Interviewer: The target is a DUF1883 domain-containing protein from Budvicia aquatica: MTHLHKRIHLYKGDNVEVSCTHECTVLLVDDVNYGRYRKDLKFNHVGGGGFFKELPVTLITPRDGQWNVVLFLSDIHRSSGHNESITVTPAGTPTPT

The starting design is a 94-residue minibinder: MPLSFEEFARLFRDLADRLERIFNGEEEAGARTIFEIFFELYVLIREMVRREPLTDEERRELRAAFEEFRRLRRRSGSDEGREDIEELARRLAQ

Computed backbone of the complex, before any changes:
Amino acid sequence: MTHLHKRIHLYKGDNVEVSCTHECTVLLVDDVNYGRYRKDLKFNHVGGGGFFKELPVTLITPRDGQWNVVLFLSDIHRSSGHNESITVTPAGTPTPT
Amino acid sequence: MPLSFEEFARLFRDLADRLERIFNGEEEAGARTIFEIFFELYVLIREMVRREPLTDEERRELRAAFEEFRRLRRRSGSDEGREDIEELARRLAQ
């Protein structure tokens, strides 16, 4: 299992958009739950994450703080090449019409 | 990315048997490890469903593997990927 991790300071309502070439699992977890994740303990993640066929996926940050974006790539896709991106759009920055 | 059906069957069996050992208490594993095994099983099945052509026998075996995957998930109580798994079920029913 290929594992990618990025720790980011986020604010409530921030949109975290994740894209990947292949299906991947995407998790958004706070520091406490990232610690549990690393220890193979039960952990909670933000809703909307989990299994994905194709991306992008957008996760909504539920509160201010240090957050961890974790991506899993299947072993069968590991050698096929992949690109991933994580884009944060701040809350309160609506797109003008 | 050529995953043969023979290779799929071997990898699926290895991972499914590992989950059985974990659920029977014969192997120690935590929540992340179990989650990762289910994700890998899902991807294996999905990749085989999207490949053509499969023989009738291979398709029957793939359906059986999918049912075993669903049984293991019910045993774990996991709800991760439910919509994707239901879509896979529809494709396998065709």

How does it sit?

Designer: Every structure and outcome here is a computed prediction, with nothing measured experimentally. The binder lays helix 2 across the target. At one end, binder residues 30 to 33 hydrogen-bond to target D40. In the middle, F39 rests among target C24, T25, F51 and F72. Farther along, E40, V43 and E47 meet target residues 74 to 77, and R46 forms a salt bridge with target E23.

Interviewer: What happens with G30Y, R32F and R91Q? G30 and R32 bond to target D40, R32 also holds target Y37, and R91 has no steady contact.

Designer: This variant underperforms in silico and cannot be placed reliably. Losing glycine's flexibility or arginine's hydrogen bond may unsettle the grip around target D40.

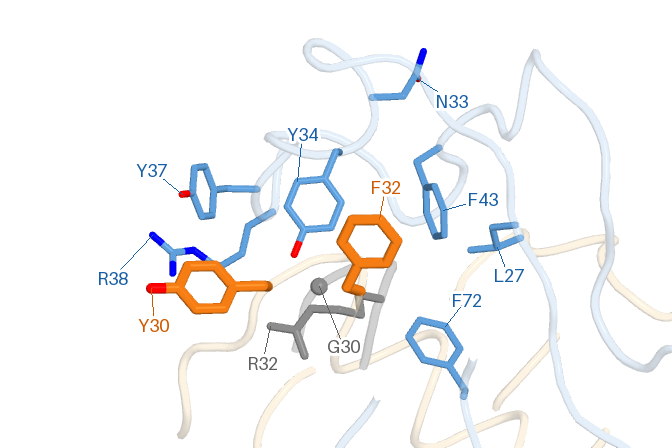
Binder mutations R32F and G30Y, with old side chains gray, new ones orange, and target residues including Y37 and R38 blue. The close-ups each come from a single predicted structure, whose polar contacts are dashed; some don't hold up in repeat predictions, and the text doesn't count them.

Interviewer: And E40Y, V43Y, E80Y and R91E? E40 bonds to target S74 and D75, V43 touches target S74 and I76, and E80 meets target H45 and F51.

Designer: It comes out far behind in the prediction, with no dependable pose. Three tyrosines may be too bulky for this face.

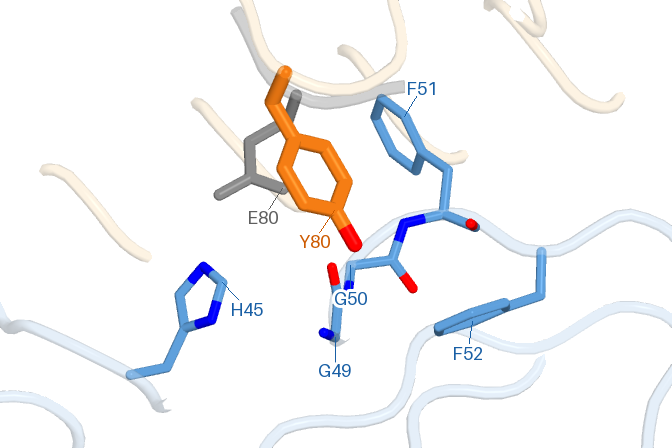
E80Y near target H45, G50 and F51, with the variant laid onto the earlier design's pose.

Interviewer: What about A29L, E36D, E40D and R73K? E36 lies against target M1 and F72, while A29 grazes target D40 and R73 grazes target F51.

Designer: They are predicted to weaken binding greatly, and the placement is uncertain. Both aspartates keep the charge but shorten the side chain, so reach may matter.

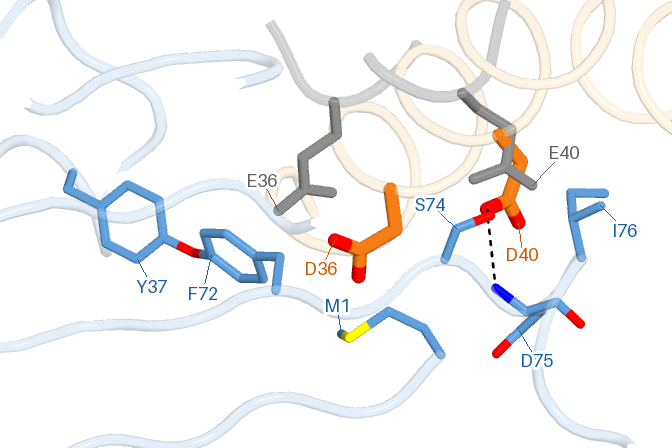
E40D and E36D beside target M1, F72, S74 and D75.

Interviewer: Take M1S and F39H. Binder M1 has no steady partner, while F39 occupies the central patch.

Designer: The pair outperforms the start in silico and becomes the working design. H39 keeps most of the ring packing and adds a hydrogen bond to target T25. A ring that also satisfies a threonine hydroxyl is a plausible reason, since S1 stays uninvolved, though neither mutation appears alone.

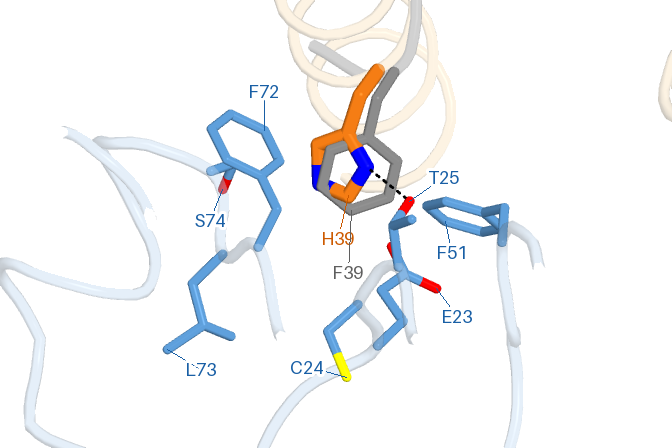
F39H among target C24, T25, F51, F72 and S74.

Interviewer: How do E40D, V43I, R46L and D84G fare? E40 bonds to the backbone of target D75, V43 touches target F51 and I76, and R46 and D84 pair with target E23 and K53, respectively.

Designer: They come out behind in the prediction. Both salt bridges disappear, and the binder's new aspartate bonds to target S74 in place of D75. The lost charge pairing probably contributes.

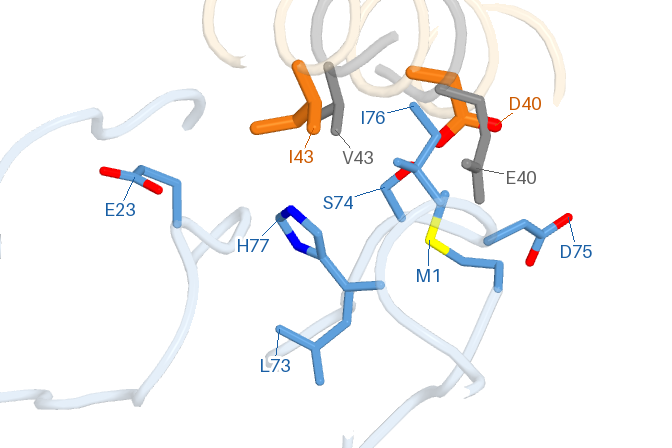
E40D and V43I near target S74, D75, I76 and H77.

Interviewer: Consider Y42L, R46S and D56A. Y42 leans on target F51, R46 spans target E23, F51 and K53, and D56 makes no lasting contact.

Designer: This set is predicted to be deleterious. L42 still meets target F51, but S46 offers only a hydrogen bond to target E23, likely a poor substitute for arginine's charge and length.

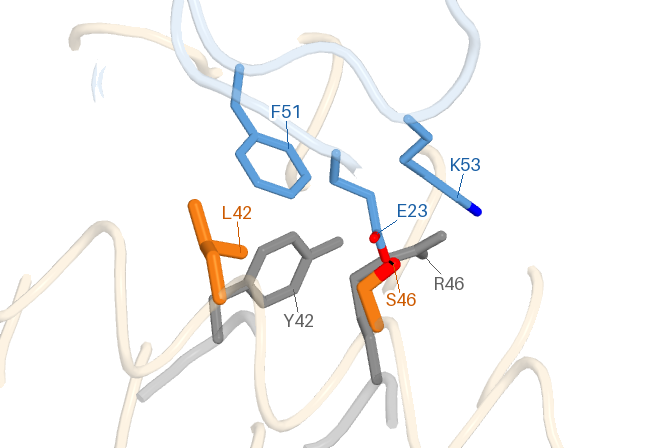
R46S and Y42L with target E23, F51 and K53.

Interviewer: What of L11V, E36R, R46I and E80Y? E36 rests on target F72 and R46 pairs with target E23. L11 just brushes target I76, as E80 does target G50 and F51.

Designer: The variant underperforms badly in silico. R36 gains a hydrogen bond to target Y37, and I46 and Y80 touch target F51, but the salt bridge to target E23 is gone. The added contacts apparently cannot make up the cost.

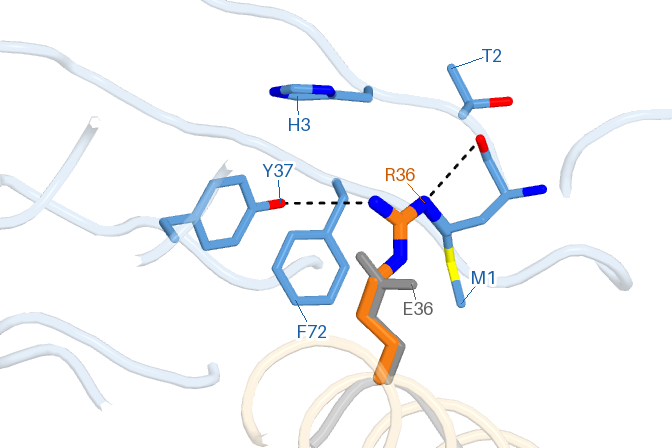
E36R near target M1, Y37 and F72.

Interviewer: And F35P, H39D and V43S? F35 touches target T25, H39 bonds to it, and V43 sits between target F51 and I76.

Designer: They are predicted to be strongly deleterious, and no trustworthy pose emerges. Proline may distort helix 2, while aspartate and serine remove packing surface from its middle.

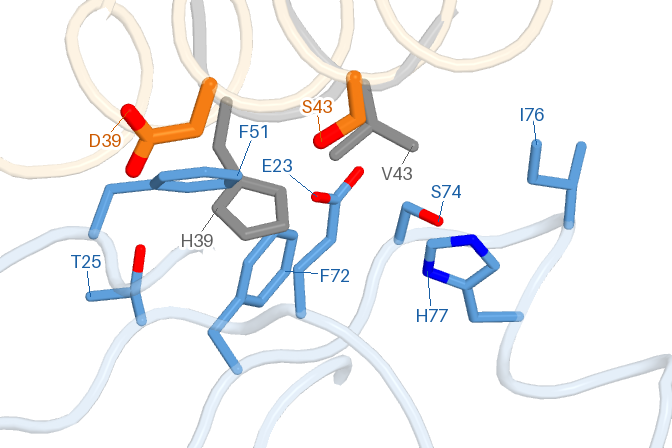
H39D and V43S near target T25, F51 and I76, with the variant laid onto the earlier design's pose.

Interviewer: Suppose the mutations are L3Y, L11N, E40Y and D84V. L3 and, faintly, L11 touch target I76, E40 holds the backbone of target D75, and D84 pairs with target K53.

Designer: That comes out well behind in the prediction. Y3 keeps the contact with target I76, but Y40 only skims the surface and V84 shifts to target F52. Losing the hydrogen bond and salt bridge is a likely cause.

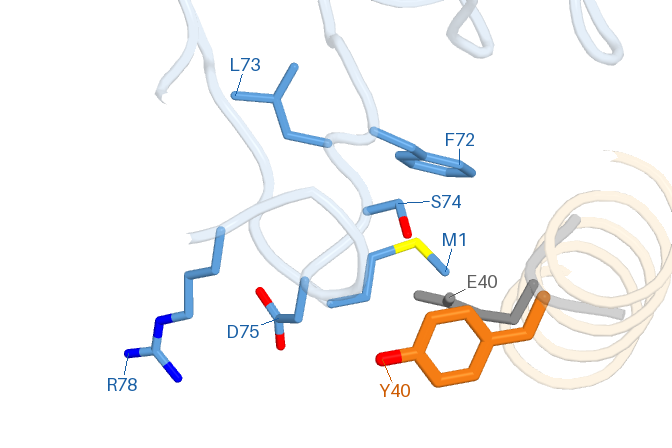
E40Y beside target M1, S74 and D75.

Interviewer: What comes of A31G, R32H, R50H and D84S? A31 and R32 grip target D40, R50 grazes target E23, and D84 has its salt bridge.

Designer: Binding is predicted to weaken sharply. H32 still bonds to target Y37 and D40, but G31 nearly lets go, S84 loses target K53, and F35 and H39 stop packing against target T25. Several anchors seem to loosen together.

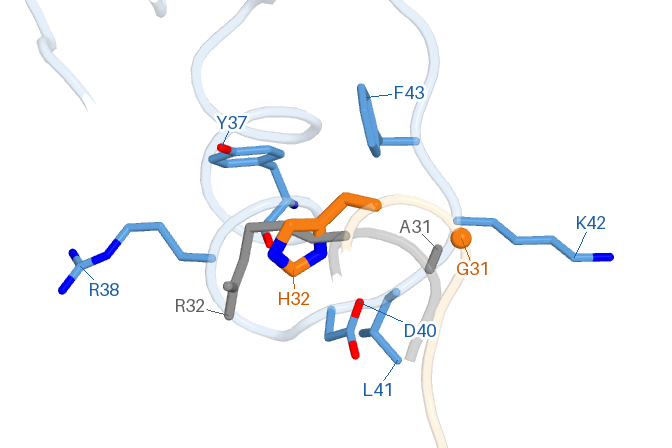
R32H and A31G with target Y37, D40, K42 and F43.

Interviewer: How about just E36R and E40A? Both glutamates touch target F72, and E40 also reaches target S74 and D75.

Designer: The pair underperforms by a wide margin in silico, leaving the pose unresolved. Alanine cannot make E40's side-chain hydrogen bond, and a positive charge at 36 may sit poorly near the target's amino terminus.

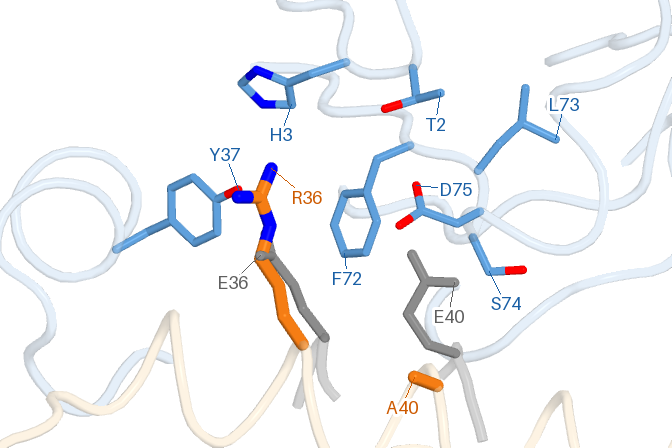
E40A and E36R near target F72, S74 and D75.

Interviewer: And R46F with E47K? R46 pairs with target E23, while E47 touches target I76 and bonds to target H77.

Designer: Together they are predicted to be highly deleterious. There is no reliable pose to inspect, but both mutations plausibly remove polar partnerships at this end of the helix.

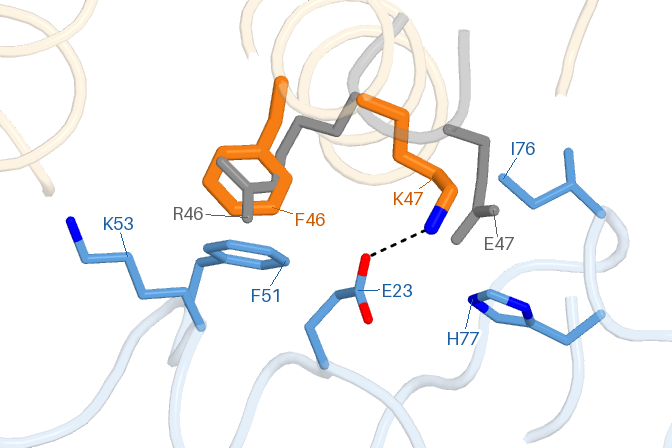
R46F and E47K with target E23, K53, I76 and H77.

Interviewer: Take G30T, T33H, E36K and E40Y. G30 and T33 bond to target D40, and the glutamates lie along target F72.

Designer: The variant comes out far behind in the prediction and finds no settled placement. It may disturb the hydrogen bonds to target D40 and D75 at once.

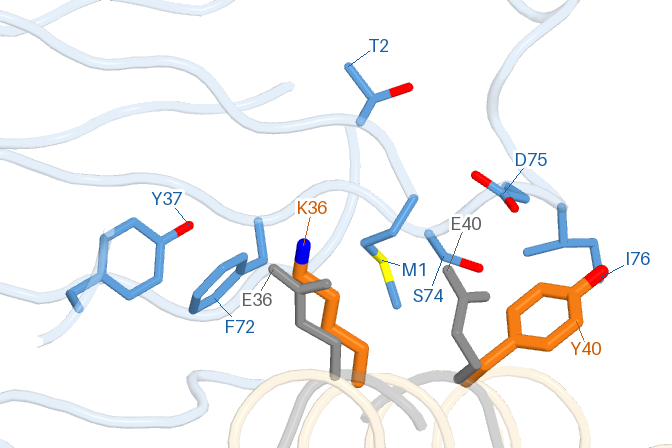
E40Y and E36K beside target M1, F72, S74 and D75.

Interviewer: What about F35L, E36Q and E58Q? F35 touches target T25, E36 touches target F72, and E58 has no steady partner.

Designer: They are predicted to strengthen binding, so all three join the working design. L35 settles against target F72, and Q36 keeps that contact while hydrogen-bonding to the backbone of target M1. Glutamine retains glutamate's length and can donate a hydrogen bond, which may help, though its share cannot be separated from the others.

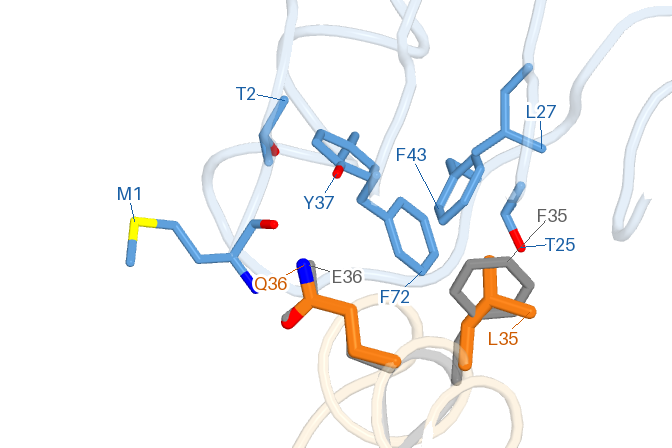
E36Q and F35L with target M1, T25 and F72.

Interviewer: How do R32L, H39L and E47Q do? R32 bonds to the backbone of target Y37 and R38, H39 to target T25 and S74, and E47 to target H77.

Designer: They underperform severely in silico, with no credible pose. Leucine side chains cannot hydrogen-bond, which probably hurts at 32 and 39.

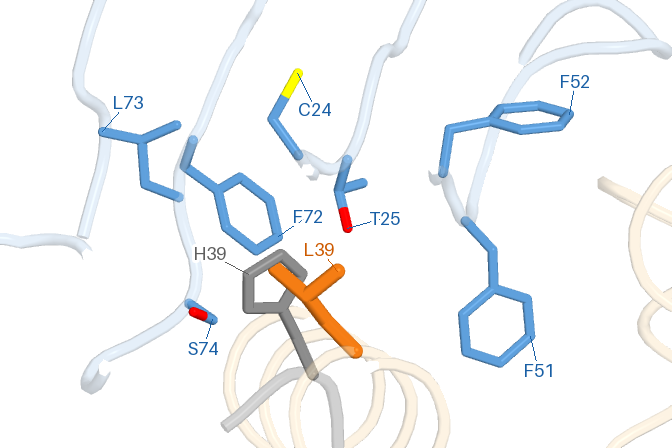
H39L among target C24, T25, F51, F72 and S74.

Interviewer: And R32M, H39S, V43Q and R50Y? Besides those bonds from R32 and H39, V43 nestles by target F51 and I76, and R50 now pairs with target E23.

Designer: This combination is predicted to weaken binding substantially. Its placement is unclear, but serine may leave the central patch underfilled, and tyrosine cannot keep the salt bridge.

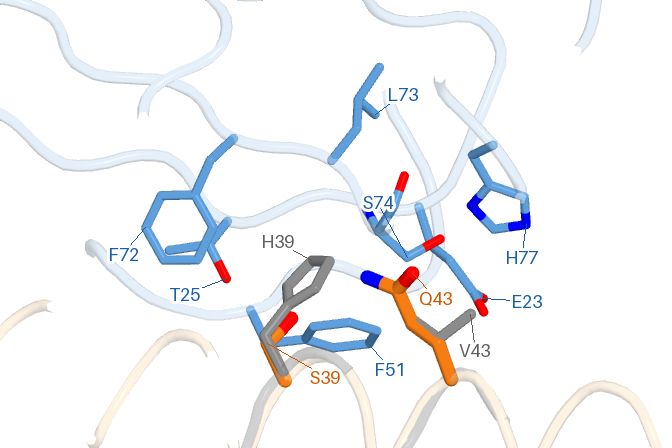
H39S and V43Q near target T25, F51 and S74, with the variant laid onto the earlier design's pose.

Interviewer: Consider H39L with E40K. The old side chains bond to the target backbone at S74 and D75, respectively.

Designer: It comes out a long way behind in the prediction. L39 still lies against target C24 and F72, and K40 touches target I76, but neither makes a hydrogen bond. Packing alone seems a poor replacement here.

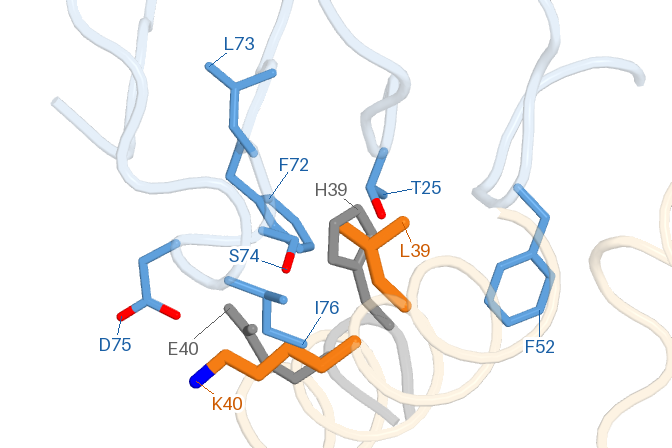
H39L and E40K with target T25, F72, S74, D75 and I76.

Interviewer: What happens with Y42W and R50L? Y42 rests on target F51, and R50 pairs with target E23.

Designer: The pair is predicted to be about neutral, so the working design stays. W42 reaches target F51 and F52, while L50 loses contact. Either that salt bridge is dispensable or the larger ring offsets its loss.

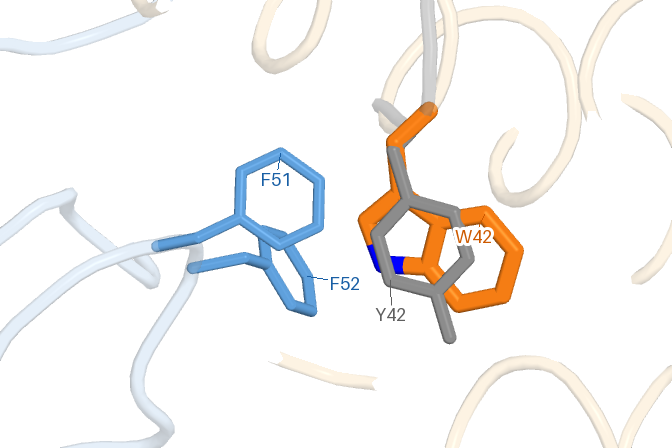
Y42W beside target F51 and F52.

Interviewer: And L11R, Y42L, R51K and E80L? L11 and R51 have no steady contact, Y42 touches target F51, and E80 only grazes target H45 and G49.

Designer: This variant comes out ahead in the prediction and becomes the working design. L80 lies against target G50 and F51, L42 keeps target F51, and R11 brushes target D75 and I76. Better nonpolar cover of that phenylalanine may explain the gain, although no mutation is isolated and Y42L also appears in a losing variant alongside R46S.

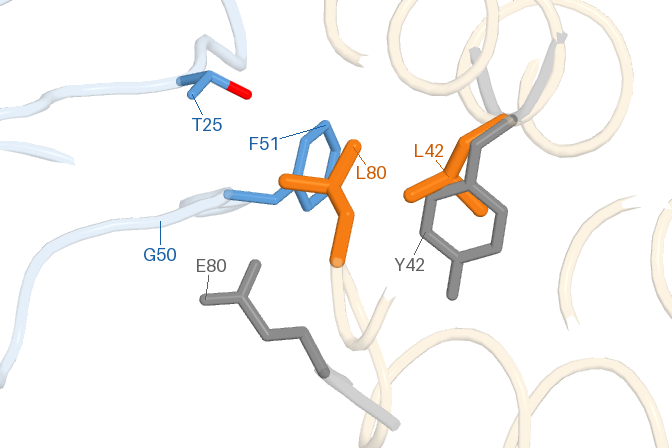
E80L and Y42L near target T25, G50 and F51, with the old binder laid onto the new pose.

Interviewer: Which design is best overall?

Designer: That one, which far outperforms the start in silico and has a confidently predicted interface. It carries M1S, L11R, F35L, E36Q, F39H, Y42L, R51K, E58Q and E80L: SPLSFEEFARRFRDLADRLERIFNGEEEAGARTILQIFHELLVLIREMVRKEPLTDEQRRELRAAFEEFRRLRRRSGSDLGREDIEELARRLAQ

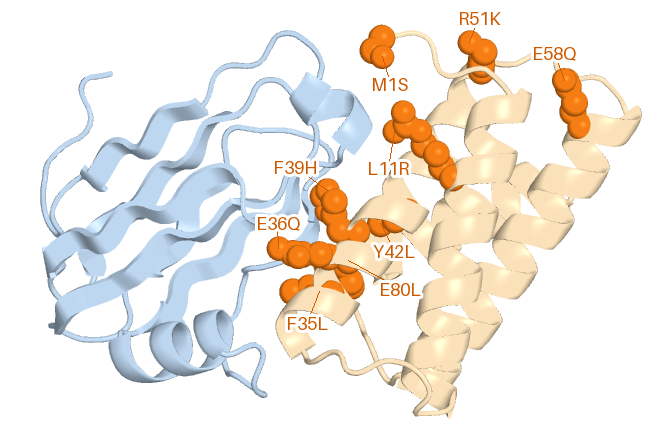
The whole final complex, with the target pale blue, the binder pale orange, and side chains that differ from the start as orange spheres.

Interviewer: So what does this target want from a binder?

Designer: The predictions favor a helix that combines packing with well-placed hydrogen bonds, though the mutations come in groups and each preference is an inference. At the center, they favor histidine at 39, a ring that also bonds to target T25 and S74. Around it they favor modest nonpolar side chains: L35 against target F72, and L42, V43 and L80 around target F51.

Toward the edges, they favor keeping G30, A31, R32 and T33 around target D40, glutamine at 36 beside target M1, and glutamate at 40 to reach the backbone of target D75, despite the nearby like charge. R46, E47 and D84 supply partners for target E23, H77 and K53, respectively.

They disfavor proline within helix 2, positive charge at 36, and leucine or small polar residues at 39. Every variant that replaces R32, E40, V43, R46, E47 or D84 comes out behind in the prediction, so those are the side chains to preserve.